Researcher: The target is a DUF669 domain-containing protein from Thermoactinomycetaceae. The site spans a helical stretch, several strands and their adjoining loops, and the binder is a 78-residue minibinder.

Target sequence: MSQWSEYLSQFQKGYQEAEFDVYDDLPDGQYVMNVEAVRFKTSKTNRPMLEWELAVTEGPFKGRKEWKYHLLDDPDRIGWMKQDLFRAGLQLEDITKLESELPNLLDRKLQIKIQTKSGDNNVFRNLYFQKQLKPQSAETASPVKSDQKVPPWAENQSFPF

Starting binder: RRVARDMDELFSPENPAYRRASARYRDFLAARGQAGRREAILADLTNEDLDVLMALINNAPGIDDESYDFVRDYRRRR

Predicted starting complex, target first:
Amino acid sequence: MSQWSEYLSQFQKGYQEAEFDVYDDLPDGQYVMNVEAVRFKTSKTNRPMLEWELAVTEGPFKGRKEWKYHLLDDPDRIGWMKQDLFRAGLQLEDITKLESELPNLLDRKLQIKIQTKSGDNNVFRNLYFQKQLKPQSAETASPVKSDQKVPPWAENQSFPF
Amino acid sequence: RRVARDMDELFSPENPAYRRASARYRDFLAARGQAGRREAILADLTNEDLDVLMALINNAPGIDDESYDFVRDYRRRR
């Protein structure tokens, strides 16, 4: 456990009691989100699904997470997943290769549109994959981004924790 | 052709099927467990409208397999 983890542990109980800003969803608009994880899971009704964990990379909402799910139990749902995979930069012709391709989705930057439907007393918030934003060569990504390295506090980045 | 459609095109206010499906969405979810009421809500929707409703349920926050299955099964048997 790092020095920062030990220091922060004293705050964990109060931190857990503090609410996330769940009443203040991300506003409608365009976002650049990083693919933090993509994994197979089983739904509450024991159905196979793919879960995406996405995090906003820039702007006032940096660090906010969003989750996207694709149920894998119906041809239509599989078809919608195929479209989203393509927009995330994965043109997968053989669905049986999906599991081996999941690691290749990690750390991709996706343009995401969040749009709330307005009308007929309906409130419906959509998260749309739009496209992968390819890293520009030498976007000045620090070497830490490409490797496992010394703890971040030894490197100058944002905050040490 | 639904498989080829982009979600952005499908969920467009310019799409009449989107308008009809979205207008029923809230009432359909609220009628959970009331099969007769749910069927009455769906009764005047076309197959294209039902396909859009299924896409709305699928794209909603959270996972609502029961509602998705209801519309799919209704569409298949009518």

Modeller: Every structure here is a computed model, and every outcome is a prediction drawn from it rather than a measurement.

Researcher: The first round makes p.Pro61Val in a binder loop. The starting design has no reliable placement on the target, so the proline has no contacts to describe. What happens?

Modeller: The replacement is predicted to strengthen binding and is kept. Val61 rests against target Arg125 and Asn126, and its backbone hydrogen-bonds to that of Arg125. Proline lacks an amide hydrogen and restricts the backbone, so valine probably pairs more easily with this strand.

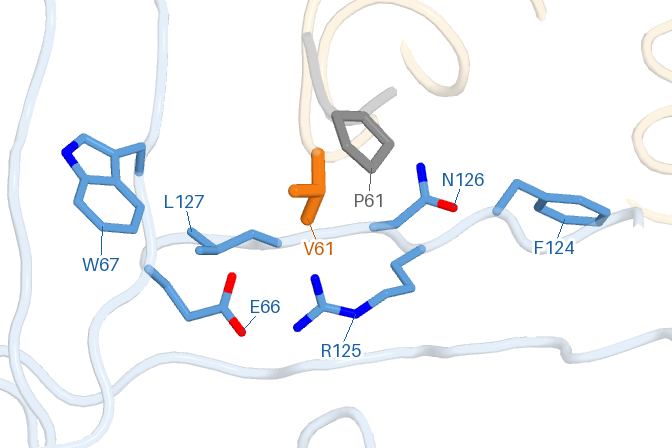
The p.Pro61Val replacement beside target Arg125 and Asn126, with the old side chain gray, the new one orange and target residues blue. In every panel, a dashed line is a polar contact in that particular model; the text counts only contacts that most of the models share.

Researcher: What about p.Asn59Arg, p.Gly62Asp and p.Tyr68Gln? Binder Asn59, in helix 4, hydrogen-bonds to target Lys68 and the Leu127 backbone, and touches Tyr128. The loop glycine grazes target Tyr69. Binder Tyr68, in helix 5, hydrogen-bonds to target Asp74 and lies against Arg77 and Trp80.

Modeller: This greatly underperforms the best design so far in silico and is dropped. The binder can no longer be placed reliably. Disrupting two well-connected side chains may be responsible, but the effects cannot be separated.

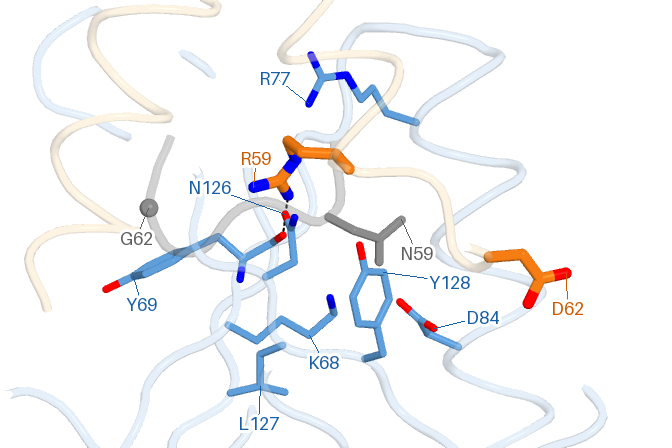
The p.Asn59Arg and p.Gly62Asp replacements with target Lys68, Tyr69, Leu127 and Tyr128.

Researcher: And p.Met54Gln in helix 4, where methionine just brushes target Trp80?

Modeller: Predicted binding is essentially unchanged, so methionine stays. Glutamine makes no lasting contact, and contacts elsewhere are both gained and lost. The methionine's light touch probably contributes little.

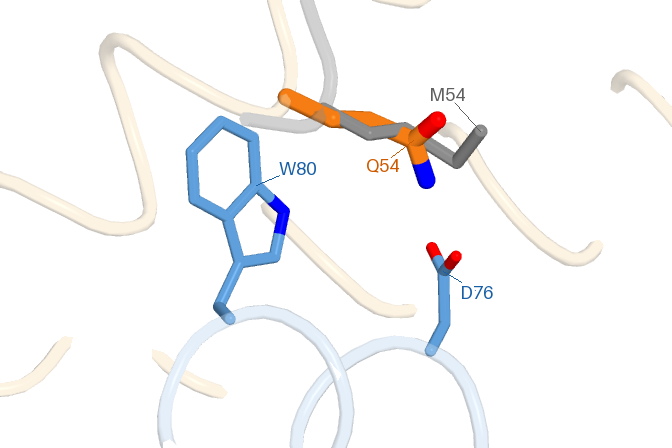
The p.Met54Gln replacement with target Asp76 and Trp80.

Researcher: The next round pairs p.Ala55Val with p.Tyr68Lys. The helix 4 alanine sits against target Trp80, while the tyrosine meets target Asp74, Arg77 and Trp80.

Modeller: The pair is predicted to weaken binding greatly and is discarded. No dependable complex emerges. Valine may crowd the tryptophan, or lysine may be a poor substitute for a flat aromatic ring.

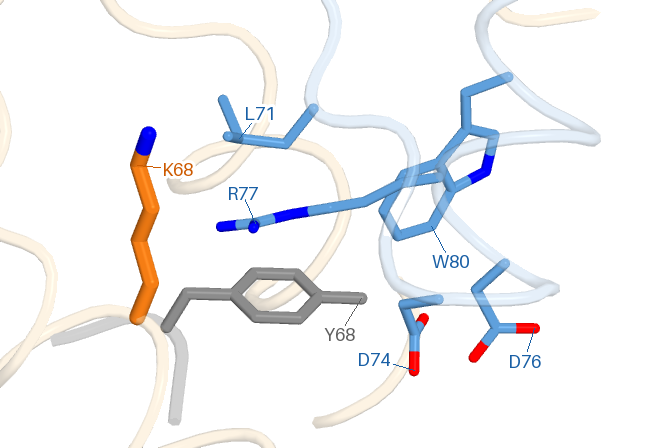
The p.Tyr68Lys variant laid onto the earlier design's pose, with target Asp74, Arg77 and Trp80.

Researcher: How do p.Phe11Asp and p.Asp69Asn fare? The helix 1 phenylalanine contacts target Tyr128, and the helix 5 aspartate forms a salt bridge with target Arg47.

Modeller: They underperform by a wide margin in silico and are dropped. The binder's placement becomes uncertain, plausibly because one replacement puts charge into a hydrophobic contact while the other removes it from an ion pair.

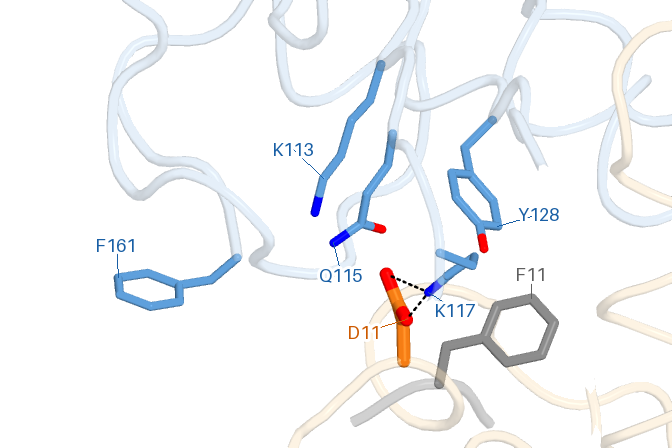
The p.Phe11Asp replacement with target Lys117 and Tyr128.

Researcher: Consider p.Leu29Met with p.Gly62Phe. The helix 2 leucine leans on target Phe124, and the loop glycine skims target Tyr69.

Modeller: Binding is predicted to weaken, so neither stays. Without a trustworthy complex, contacts cannot explain it, though a bulky ring may not suit a loop position held by flexible glycine.

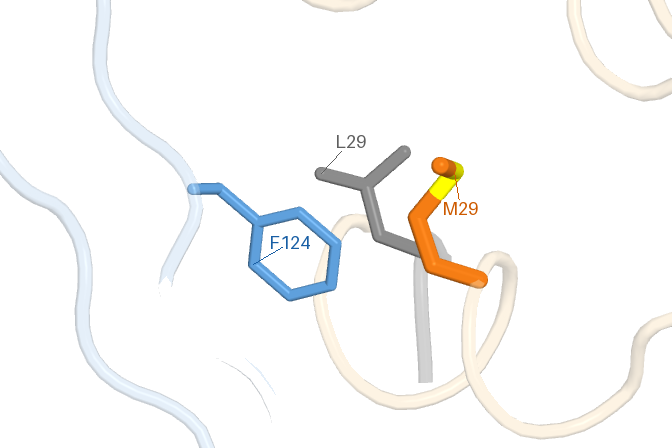
The p.Leu29Met replacement with target Phe124.

Researcher: What of p.Phe11Leu, p.Arg26Ala and p.Ala30Gly? The phenylalanine touches target Tyr128. In helix 2, the arginine lies against target Phe124 and the alanine has no regular partner.

Modeller: This design strongly outperforms the best design so far in silico, and all three carry forward. Binder Leu11 keeps the contact with target Tyr128, Ala26 meets target Ser118 and Phe124, and Gly30 lightly touches target Asn122 and Phe124. Smaller side chains may let helix 2 settle closer, though no single replacement can take the credit. The gain comes despite binder Asp27 nearing the like-charged target Asp120, and binder Asn58 losing a hydrogen bond to target Arg77.

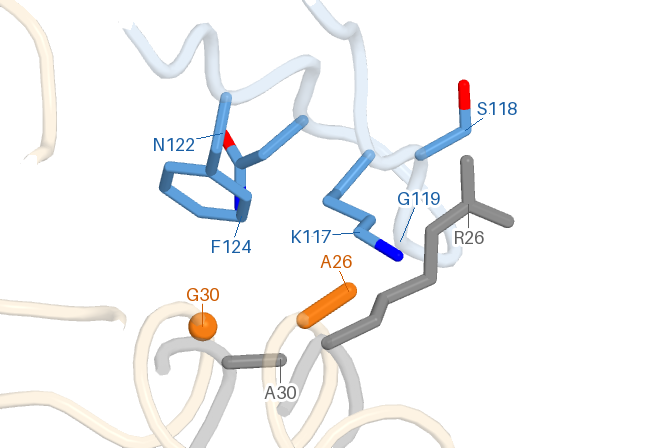
The p.Arg26Ala and p.Ala30Gly replacements with target Ser118, Asn122 and Phe124.

Researcher: Then come p.Glu9Ile in helix 1 and p.Asp49Glu in helix 4. Neither original residue keeps contact with the target.

Modeller: Together they are predicted to strengthen binding, and both are kept. The new residues have no lasting target contact either, although binder Met7 now rests against target Gln83. Contacts offer little explanation, so the effect may be indirect.

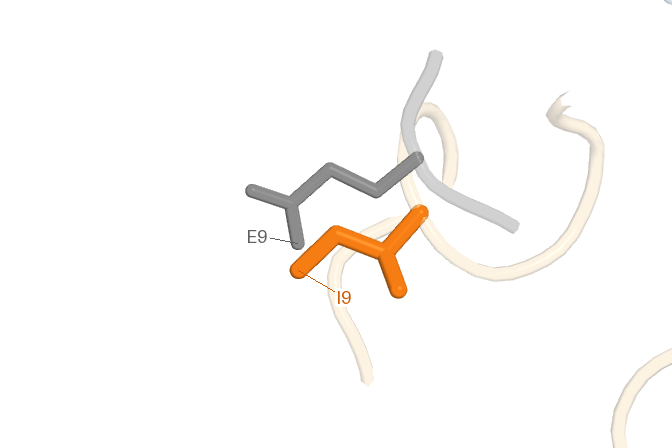
The p.Glu9Ile replacement, with no target residue near enough to draw.

Researcher: What follows from p.Asp8Glu, p.Leu11Ala and p.Pro13Val? In helix 1, the aspartate forms a salt bridge with target Arg87 and the leucine touches target Tyr128. The loop proline has no stable contact.

Modeller: The variant underperforms in silico and is set aside. None of the new residues holds a target contact, and binder Arg5, Asp6 and Met7 lose interactions with target Trp80 or Gln83. Alanine may be too short to reach, and glutamate may misplace the charge.

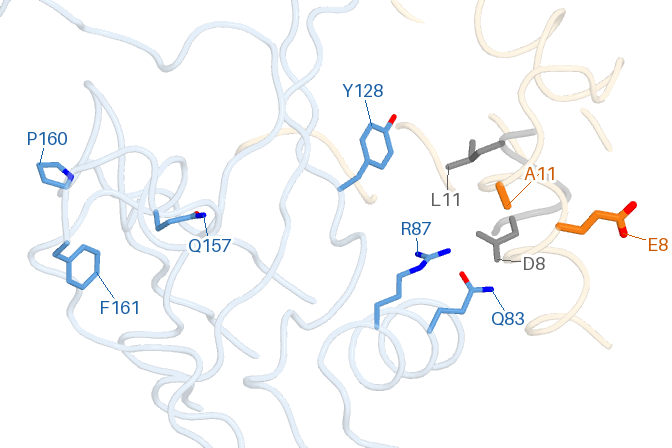
The p.Asp8Glu and p.Leu11Ala replacements with target Gln83, Arg87 and Tyr128.

Researcher: And p.Ala26Arg with p.Ile63Tyr? The alanine contacts target Ser118 and Phe124, while the loop isoleucine nestles against target Met49 and Tyr69.

Modeller: These are predicted to weaken binding sharply and are dropped. Binder Arg26 lies along target Lys117 to Gly119, hydrogen-bonding to the Ser118 backbone but leaving Phe124. Binder Tyr63 adds contacts with target Ser43 and Leu71 and a hydrogen bond to the Lys44 backbone. The extra bulk may displace neighbours, since binder Tyr25 and Asp65 lose their packing with target Lys117 and Leu71, respectively.

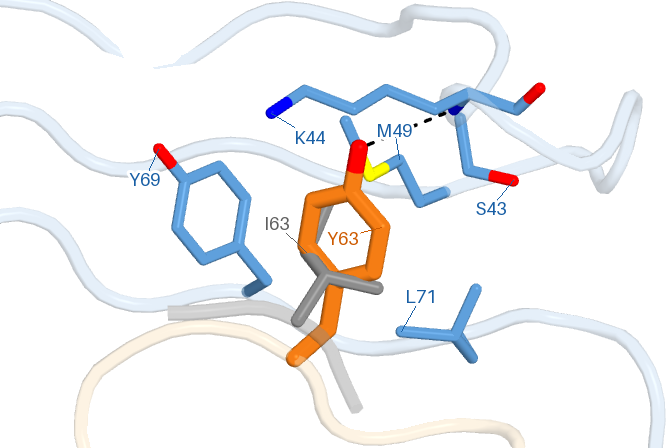
The p.Ile63Tyr replacement with target Ser43, Lys44, Met49, Tyr69 and Leu71.

Researcher: Another round combines p.Ala4Ser, p.Met7Ser and p.Ile63Pro. The loop alanine touches target Asp76, the helix 1 methionine target Trp80 and Gln83, and the isoleucine target Met49 and Tyr69.

Modeller: In silico it underperforms badly, and nothing is kept. Binder Ser4 only grazes target Asp76 and Gly79. Binder Ser7 hydrogen-bonds to target Gln83 but misses Trp80, and the proline adds target Ser43 and Leu71. Lost tryptophan packing or a stiffened loop could be the cause.

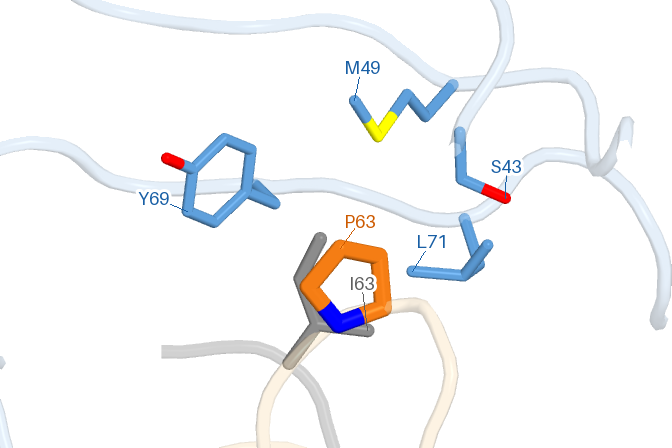
The p.Ile63Pro replacement with target Ser43, Met49, Tyr69 and Leu71.

Researcher: What does p.Ile63Arg do alone, at that same contact with target Met49 and Tyr69?

Modeller: It is predicted to weaken binding greatly, so isoleucine stays. Arginine touches the same two residues, but binder Asp6 and Met7 lose interactions with target Gln83, and binder Ser22 loses its hydrogen bond to target Lys117. This largely nonpolar patch probably prefers isoleucine's shape and lack of charge.

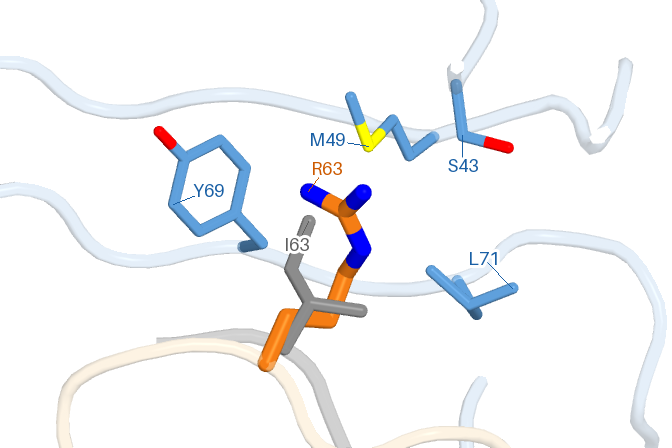
The p.Ile63Arg replacement with target Met49 and Tyr69.

Researcher: How about p.Asn59Leu? The asparagine hydrogen-bonds to target Lys68 and the Leu127 backbone, and contacts Tyr128.

Modeller: Leucine underperforms heavily in silico and is rejected. It keeps the backbone bond and touches target Asn126 and Tyr128, but its side chain cannot hydrogen-bond to Lys68. Binder Leu56 also loses its backbone bond to target Asn126. The asparagine's polar tip likely matters.

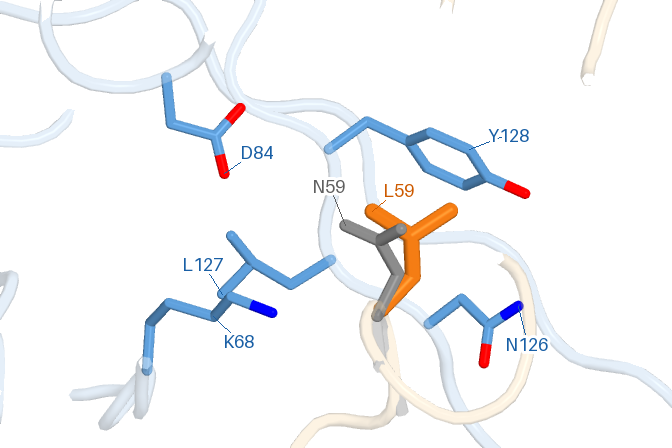
The p.Asn59Leu replacement with target Lys68, Asn126, Leu127 and Tyr128.

Researcher: Next are p.Ala4Tyr and p.Met54Tyr, where alanine meets target Asp76 and methionine brushes target Trp80.

Modeller: The pair is predicted to weaken binding and is dropped. Binder Tyr4 finds no stable partner. Binder Tyr54 hydrogen-bonds to target Asp74 and lies against Trp80, while binder Tyr68 loses that tryptophan contact, so the two rings may compete.

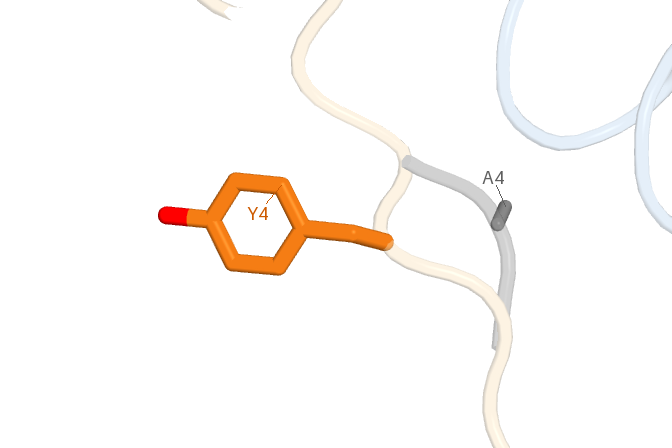
The p.Ala4Tyr replacement, with the old binder laid onto the new pose and no target residue near enough to draw.

Researcher: And p.Ala4Arg, p.Leu11Ala and p.Gly62Ala? The originals touch target Asp76, Tyr128 and, faintly, Tyr69, respectively.

Modeller: That combination greatly underperforms in silico and is discarded. All three positions lose regular contact, and even arginine fails to pair with target Asp76. Alanine again looks too small at binder position 11, though its share is unknown.

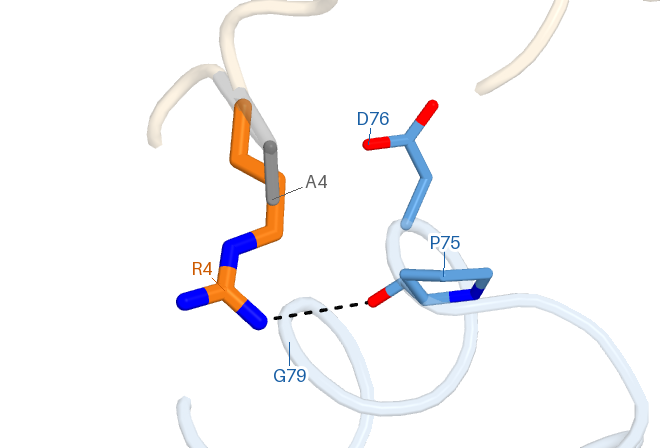
The p.Ala4Arg replacement with target Pro75, Asp76 and Gly79.

Researcher: What about p.Met7Phe with p.Asn59Gln? The methionine contacts target Trp80 and Gln83, and the asparagine target Lys68, Leu127 and Tyr128.

Modeller: Binding is predicted to weaken, and neither is kept. Binder Phe7 retains methionine's contacts and adds target Arg87. Binder Gln59 keeps the backbone pairing but, like leucine, loses the bond to target Lys68. Its longer side chain may misplace the amide, although phenylalanine could also contribute.

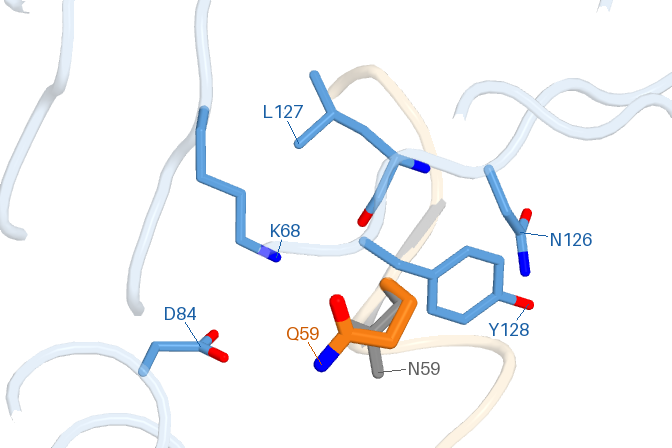
The p.Asn59Gln replacement with target Lys68, Leu127 and Tyr128.

Researcher: In helix 4, p.Asp51Asn changes a residue that only skims target Trp80. Does it matter?

Modeller: It performs about the same in silico, so aspartate remains. Asparagine touches the tryptophan just as lightly, and binder Arg75 gains a salt bridge with target Asp76. Charge at this peripheral position seems unimportant.

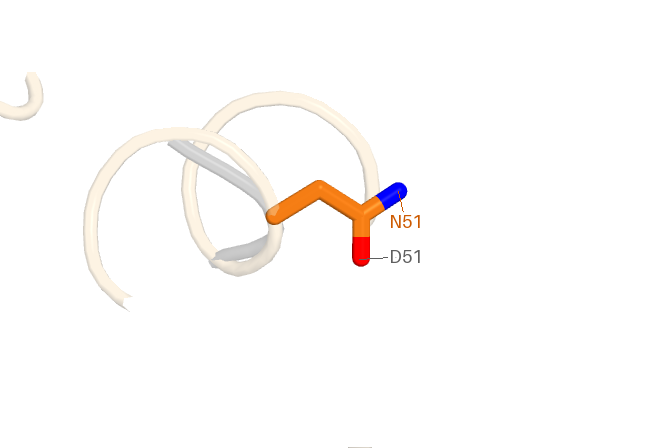
The p.Asp51Asn replacement, with no target residue near enough to draw.

Researcher: And p.Leu56Ile, also in helix 4, where the leucine's backbone hydrogen-bonds to target Asn126?

Modeller: It is predicted to weaken binding greatly, and leucine stays. The backbone bond survives, so local contacts do not explain the drop. Isoleucine branches close to the backbone and may disturb the helix or the binder's core. Farther away, binder Asp6 loses its hydrogen bond to target Gln83.

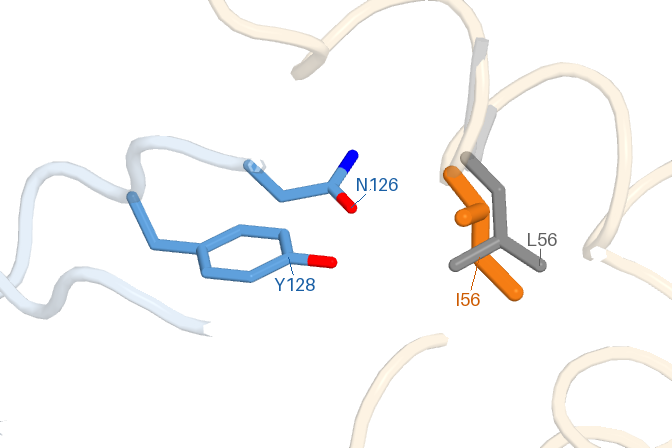
The p.Leu56Ile replacement with target Asn126 and Tyr128.

Researcher: Which design comes out best overall?

Modeller: The one from round eight, carrying p.Glu9Ile, p.Phe11Leu, p.Arg26Ala, p.Ala30Gly, p.Asp49Glu and p.Pro61Val. It far outperforms the start in silico, and its interface is predicted with confidence.

Final binder: RRVARDMDILLSPENPAYRRASARYADFLGARGQAGRREAILADLTNEELDVLMALINNAVGIDDESYDFVRDYRRRR

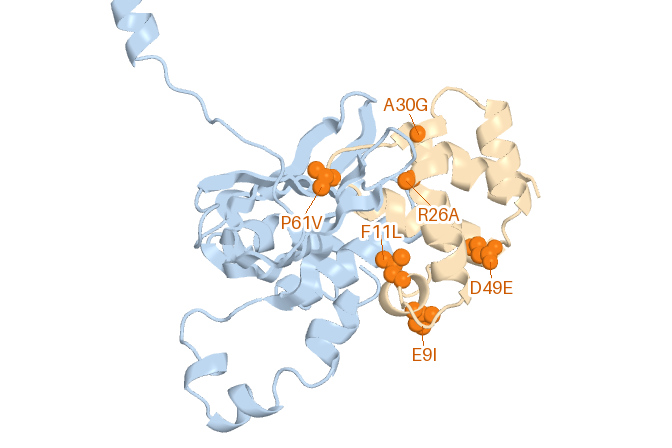
The whole final complex, with the target pale blue, the binder pale orange and side chains that differ from the start as orange spheres.

Researcher: So what does this target want from a binder?

Modeller: The predictions favor backbone pairing with target Arg125 and Leu127, supplied by binder Val61 and Asn59. Single replacements give the clearest preferences in the binder: valine over proline at 61, asparagine over leucine at 59 to hydrogen-bond with target Lys68, isoleucine over arginine at 63 against target Met49 and Tyr69, and leucine over isoleucine at 56.

Combined replacements and modelled contacts suggest the rest. Target Trp80 is covered by binder Met7, Leu10, Ala55, Asn58 and Tyr68. Target Tyr128 suits a sizeable hydrophobic residue at binder position 11, and target Phe124 suits small residues at 26 and 30 beside binder Leu29. Binder Asp8, Asp65 and Asp69 pair with target arginines, while binder Arg2 and Arg72 pair with target aspartates.

The predictions argue against shrinking the hydrophobic side chains at binder positions 7 and 11, enlarging binder Gly62 or giving up the ring at binder position 68. They also caution against assuming that extra contacts help, or that a conservative replacement is harmless.